The target was a pyrroline-5-carboxylate reductase catalytic N-terminal domain-containing protein from Agromyces.

Target sequence: MDVTDRPVIGIFGAGKVGTALARLLVASGYDVFITGSPRQTALELLVSVVAPGARVVTPADLVAQSDVVIVAVPFGKAGTVPWEDFGGRIVVDAMNYWPPVDGHIAAIDDDERSTSEINAARNPLANVVKSLNHLGYHEMEDDSMDAGSPLRRALAVVGDDPDARAVIARLIDDIGFDAVDGGPLANGRALEPGHPAFGRELSASELTTLLSPAAHLAA

Starting minibinder: MSPRVKKVIALLKKLREAVNAGDHAEYDRTFDQFMAAFAEANDAEYDDLMRLYERLGEDGVVALAN

Folding the sequences together gives this model.
Amino acid sequence: MDVTDRPVIGIFGAGKVGTALARLLVASGYDVFITGSPRQTALELLVSVVAPGARVVTPADLVAQSDVVIVAVPFGKAGTVPWEDFGGRIVVDAMNYWPPVDGHIAAIDDDERSTSEINAARNPLANVVKSLNHLGYHEMEDDSMDAGSPLRRALAVVGDDPDARAVIARLIDDIGFDAVDGGPLANGRALEPGHPAFGRELSASELTTLLSPAAHLAA
Amino acid sequence: MSPRVKKVIALLKKLREAVNAGDHAEYDRTFDQFMAAFAEANDAEYDDLMRLYERLGEDGVVALAN
Repeated sequence: MDVTDRPVIGIFGAGKVGTALARLLVASGYDVFITGSPRQTALELLVSVVAPGARVVTPADLVAQSDVVIVAVPFGKAGTVPWEDFGGRIVVDAMNYWPPVDGHIAAIDDDERSTSEINAARNPLANVVKSLNHLGYHEMEDDSMDAGSPLRRALAVVGDDPDARAVIARLIDDIGFDAVDGGPLANGRALEPGHPAFGRELSASELTTLLSPAAHLAA
Repeated sequence: MSPRVKKVIALLKKLREAVNAGDHAEYDRTFDQFMAAFAEANDAEYDDLMRLYERLGEDGVVALAN
């Protein structure tokens, strides 16, 4: 993928996370569509104030026009997202399962897979990655820095398709973070709430260490 | 203009101010208040907000909070 054909980004979820991601991506020069559950009219007004430059569209138009889809709805609403309509697109799972907020969900708690693996099973054709979830949205905006800064923080990407990981790694760099390639989607468990990387402003070396208990990074 | 529509407009003004000031706590609080007020708006209130926005744009709508 070359610079002149930057992917069009579609964001499902116009809450605090989704609109913060929209601000970061628009500021970095991406074309951004955003959609949410509330009526489009009030969403257009909200987005014009909090994320100027992003465009509110219907879910159908978002799917039709986006190359990369970021899912940033509350985790308990993941089932309302039209996963099957994404086809073989890159899908970024930016959600967090957080029982103090979401309540305990037996189907998730009893499953041995990571939350993103469970979500990826909703559409096996999609190239699901887990990313953009493990640092708070205000910290992502506050910590964004130009490439080469020695204080630059890092964000991870995990997924089973290395080309999808590379696309999102470039996006991570564009929004002001060092990208850490964390390998297969199963490693996304290390980015979930309750694990050492979650909620911490980490350097690339620190984040790599937390994702790399051993040979998983060799793959 | 209904009290809920006036409240939504006032919250949009506060949201813009919080974004411009980098005030994370005020932003989060005002965002939650906006979403709650928005979720409770009826069809006529949505129509009023859309009509105002289409005619005035965001700046014009925010100016109505004064």

Every structure and outcome here came from a prediction, not from an experiment.

For the first variant, p.Arg16Ile, the model output was essentially unaltered binding to the target. In the binder's first helix, Arg16 had only grazed the target's Val49. Isoleucine settled against that valine, but binder Val19 lost contact with target Val50, and binder His24 stopped packing against target Asp142. The gain and losses may have cancelled, and the starting design remained the running best.

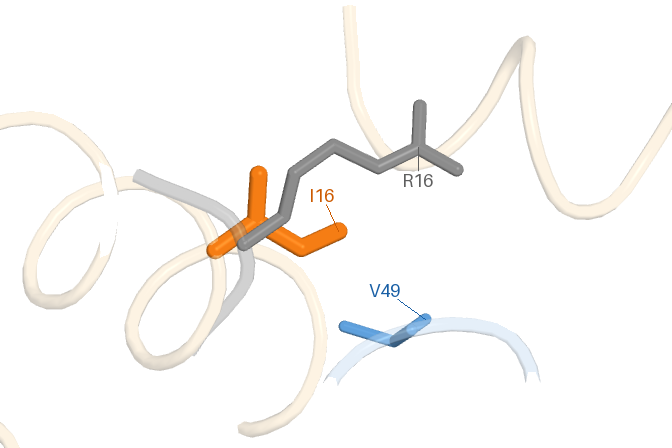
The p.Arg16Ile change beside target Val49, with the old side chain gray, the new one orange and the target blue. Here and below, any dashes link polar atoms that lie close in one sampled model; a bond that most other predictions lack is treated as absent in the text.

Our model estimated that p.Leu15Phe diminished binding. Leu15, also in the binder's first helix, had rested on target Val50, and phenylalanine reached Val49 as well. Other contacts formed, but binder Val19 and Tyr27 both came away from Val50, suggesting that the bulky ring crowded its neighbors.

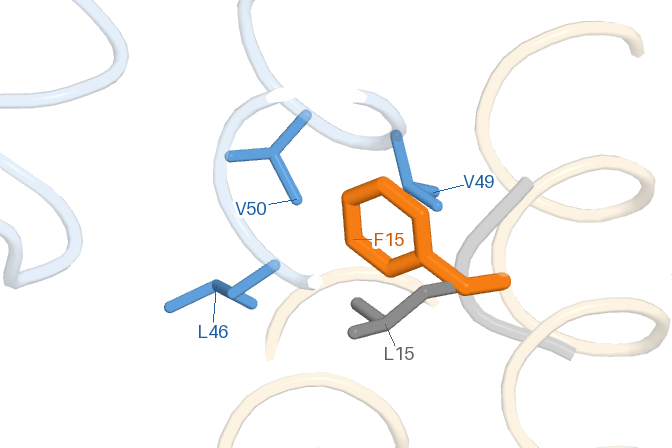
The p.Leu15Phe change with target Leu46, Val49 and Val50.

For the binder carrying p.Asp32Leu, predicted association was disfavored relative to the running best. Asp32, in the binder's second helix, had formed a salt bridge with target Lys16. Leucine merely brushed the lysine and offered no opposing charge, which probably explained the loss.

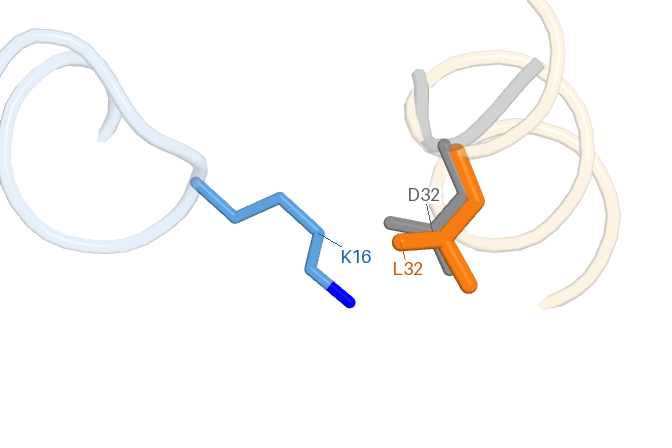
The p.Asp32Leu change beside target Lys16.

With p.Val19Leu, predicted binding improved. Valine in the first helix had touched target Val50; leucine kept that contact and extended to target Arg23, while binder Leu12 picked up target Val49. Longer reach plausibly helped, as might leucine's greater preference for helices. This variant became the running best.

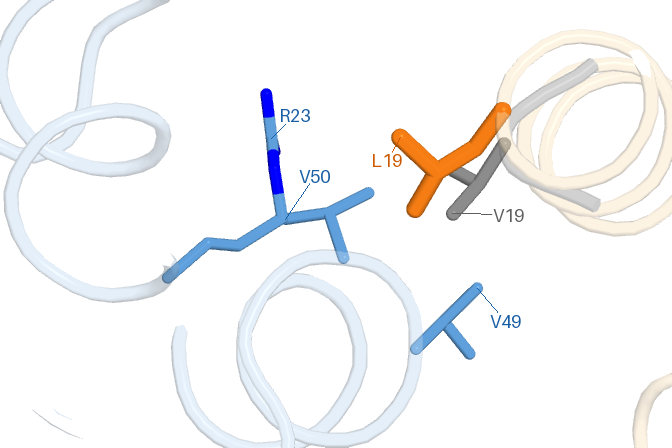
The p.Val19Leu change with target Arg23, Val49 and Val50.

The model output for p.His24Leu was impaired binding. From the binder's second helix, His24 had lain against target His138 and Asp142 and hydrogen-bonded to both. Leucine retained only the packing against His138, and binder Met50 lost target Ala42. This polar patch seemed to need a hydrogen-bonding partner.

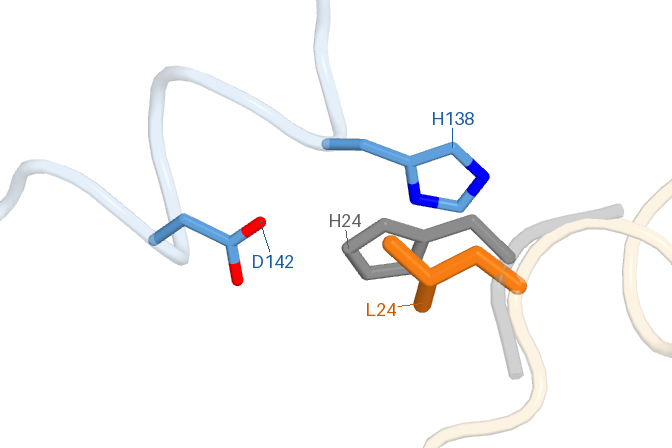
The p.His24Leu change with target His138 and Asp142.

Our model estimated that p.Glu58Ile boosted binding. Glutamate in the binder's fourth helix had leaned on target Ser48, whereas isoleucine also covered Leu45 and Val49. In addition, binder Met50 reached target Leu45, and binder Tyr53 hydrogen-bonded to Ser48. A nonpolar side chain probably suited this largely greasy surface better than a charge did. The change joined p.Val19Leu in the running best.

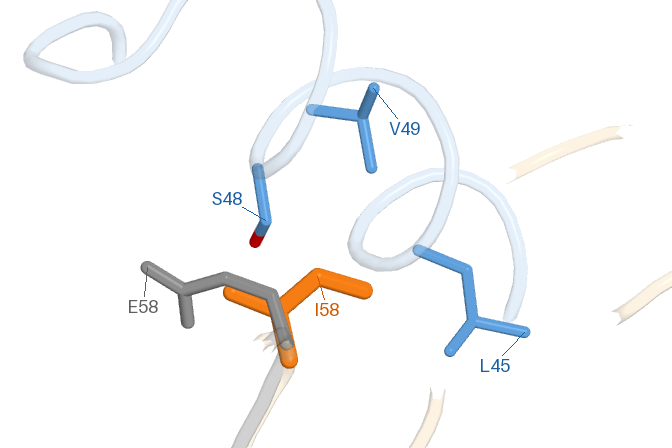
The p.Glu58Ile change with target Leu45, Ser48 and Val49.

For the binder carrying p.Met50Arg, computed association was on par with the running best. Methionine in the third helix had spanned target Thr41, Ala42 and Leu45, while arginine kept only Thr41. Giving up that nonpolar contact had little apparent cost, but the change was not kept.

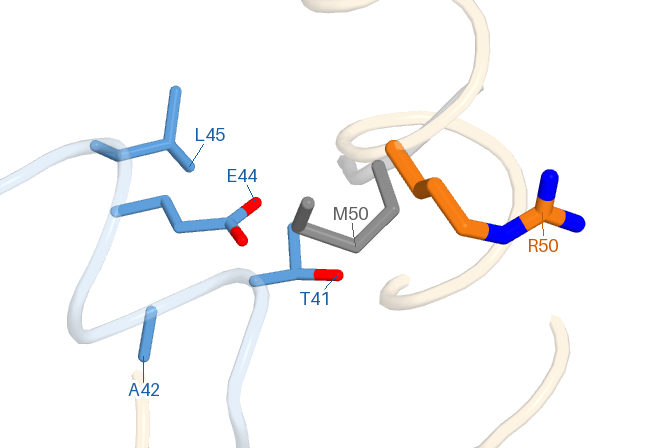
The p.Met50Arg change with target Thr41, Ala42, Glu44 and Leu45.

With p.Met50Gly, modelled binding held steady. Glycine scarcely reached target Thr41, which binder Phe38 now touched, and other contacts lapsed, including a hydrogen bond from the backbone of binder Ala41 to target Arg39. Since both arginine and glycine were tolerated, the methionine side chain probably contributed little, although it stayed in the running best.

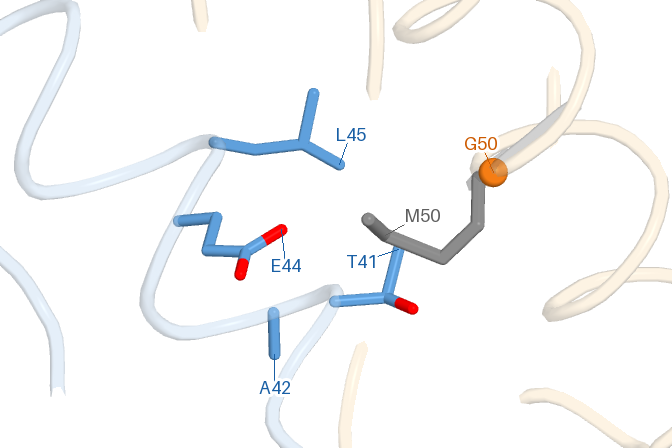
The p.Met50Gly change with target Thr41, Ala42, Glu44 and Leu45.

For p.Tyr53His, the model returned roughly unaltered binding. Histidine at this third-helix position lay against target Glu44 and Leu45, as tyrosine had, but lacked the hydrogen bond to target Ser48. That bond therefore looked dispensable. Tyrosine was retained.

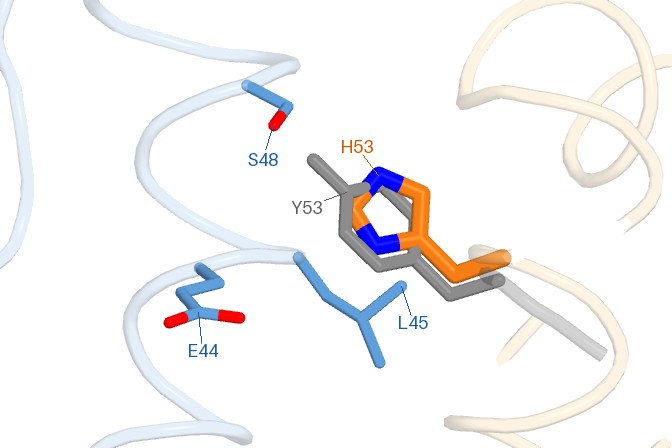
The p.Tyr53His change with target Glu44, Leu45 and Ser48.

Our model estimated that p.Leu15Ile did not appreciably change binding. Where leucine had sat firmly against target Val50, isoleucine only skimmed Leu46, Val49 and Val50. Taken with the phenylalanine variant, this suggested that the position tolerated looser contact better than extra bulk. Leucine stayed.

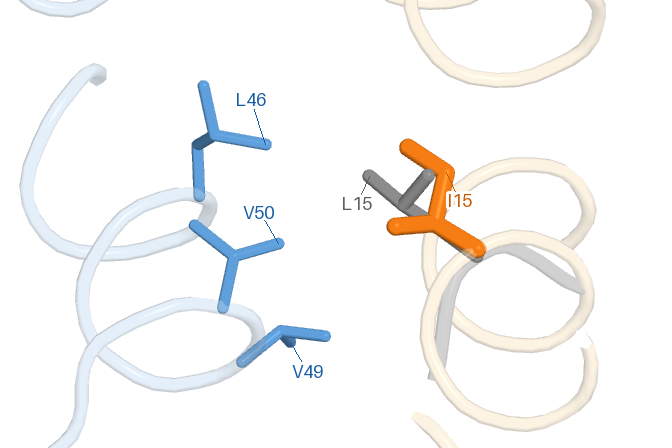
The p.Leu15Ile change with target Leu46, Val49 and Val50.

For the binder carrying p.Tyr46His, predicted association was comparable to the running best. Tyrosine in the third helix had rested against target Arg39 and Ala42. Histidine gave up Ala42 and added a hydrogen bond to Arg39, but that arginine lost its bond to the backbone of binder Ala41, and some nearby packing disappeared. The exchange apparently brought no net benefit and was not carried forward.

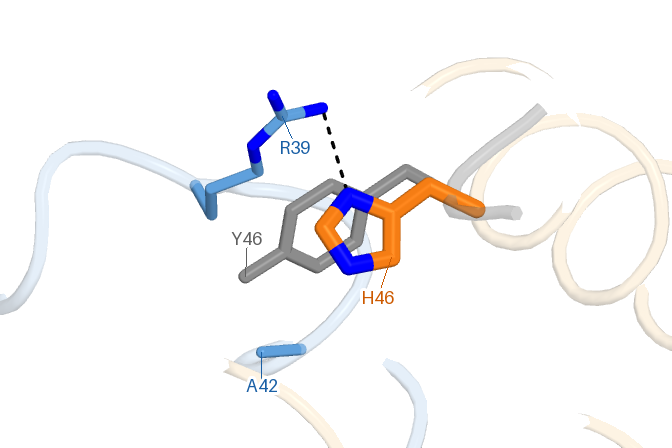
The p.Tyr46His change with target Arg39 and Ala42.

With p.Leu19Pro, computed binding weakened. Leucine had bridged target Arg23 and Val50, whereas proline made no lasting contact. Binder Arg16 and Tyr27 also lost target Val49 and His138, respectively, although binder Asn20 gained a hydrogen bond to target Glu141. Proline's short reach fitted the earlier advantage of leucine over valine, and its missing backbone amide hydrogen may also have disturbed the first helix.

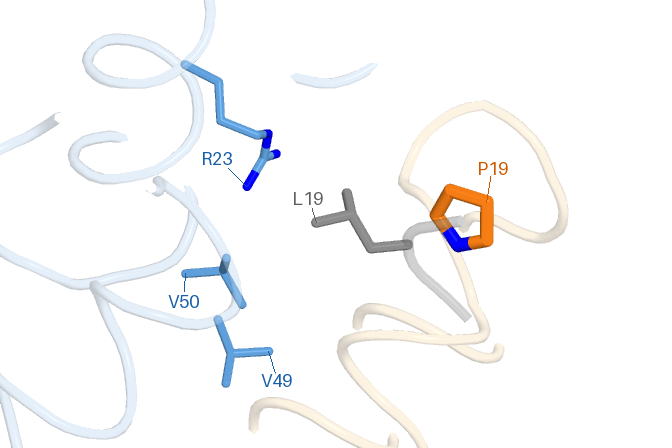
The p.Leu19Pro change with target Arg23, Val49 and Val50.

The model output for p.Phe31Tyr was binding much as before. Either ring, projecting from the second helix, nestled against target Gly15, Lys16 and Leu46. Tyrosine added hydrogen bonds to the target backbone at Ala14 and Gly15, but these perhaps only repaid the cost of taking its hydroxyl out of water. Phenylalanine remained.

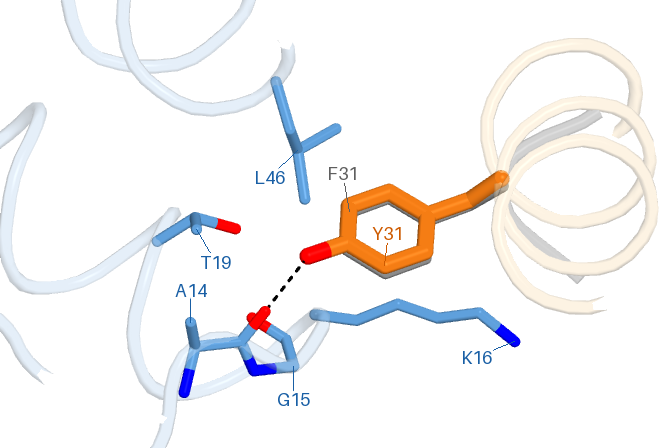
The p.Phe31Tyr change with target Ala14, Gly15, Lys16, Thr19 and Leu46.

Our model estimated that p.Phe34Tyr left binding about the same. At this second-helix position, tyrosine preserved phenylalanine's contact with target Leu46 and hydrogen-bonded to the backbone of target Ala42, while contacts along the binder's third helix shifted. Again an added hydrogen bond brought no evident advantage, and the running best stood.

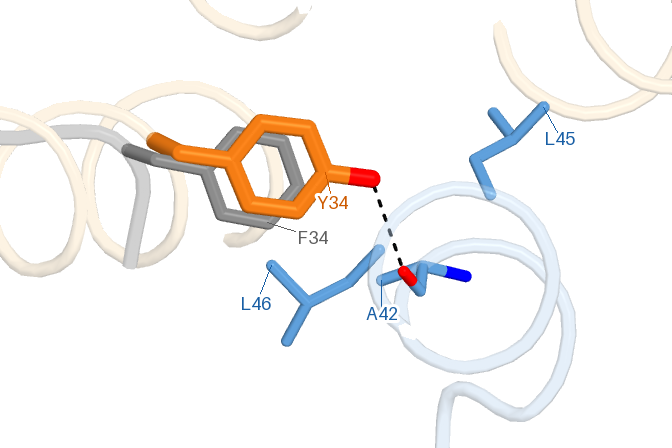
The p.Phe34Tyr change with target Ala42, Leu45 and Leu46.

For the binder carrying p.Phe34Leu, predicted association was favored over the running best. Leucine hardly reached target Leu46, where phenylalanine had rested, but binder Met35, Phe38 and Tyr46 gained contacts with target Leu46, Leu45 and Thr41, respectively. Others were lost, including the backbone bond from binder Ala41 to target Arg39. Removing the aromatic ring may have let neighbors settle closer, though the contacts alone did not establish why it helped. The change was kept.

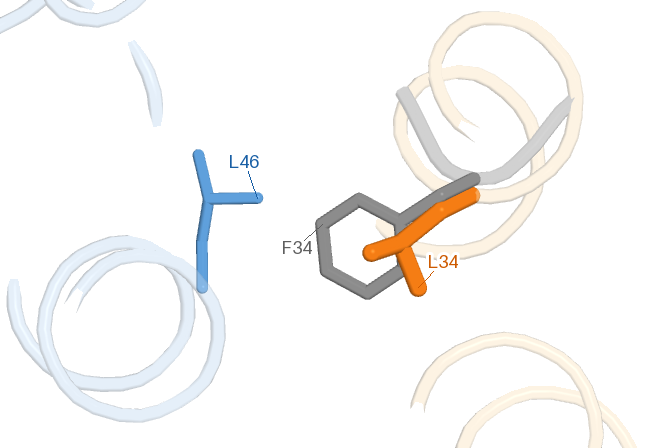
The p.Phe34Leu change beside target Leu46.

The best design overall carried p.Val19Leu + p.Phe34Leu + p.Glu58Ile. It ranked far above the start in the predictions, and its interface was modelled with confidence.

Final sequence: MSPRVKKVIALLKKLREALNAGDHAEYDRTFDQLMAAFAEANDAEYDDLMRLYERLGIDGVVALAN

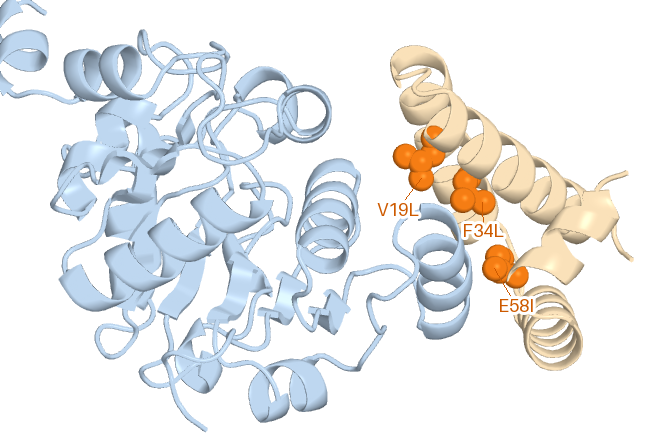
The final complex, with the target pale blue, the binder pale orange and side chains that differ from the start as orange spheres.

So what did this target want? The predictions favored aliphatic side chains around its Leu45, Leu46, Val49 and Val50: leucine at binder position 19, isoleucine at 58, leucine rather than an aromatic ring at 34, and leucine or isoleucine at 15. They also favored polar partners elsewhere, with binder His24 hydrogen-bonding to target His138 and Asp142, and binder Asp32 pairing with target Lys16.

In the final model, binder Tyr27 also bonded to target Arg23, binder Asp28 to target Tyr137 and His138, and binder Asp43 to target Arg39, though no variant tested these positions. Binder positions 31, 46 and 53 accepted the alternative rings tried, and position 50 was more permissive still.

The predictions argued against aromatic bulk at binder position 15, proline at 19, and leucine in place of the polar residues at 24 and 32. Extra hydrogen bonds alone earned nothing evident; the predicted gains came from fitting nonpolar side chains to the target's hydrophobic surface while keeping those polar anchors.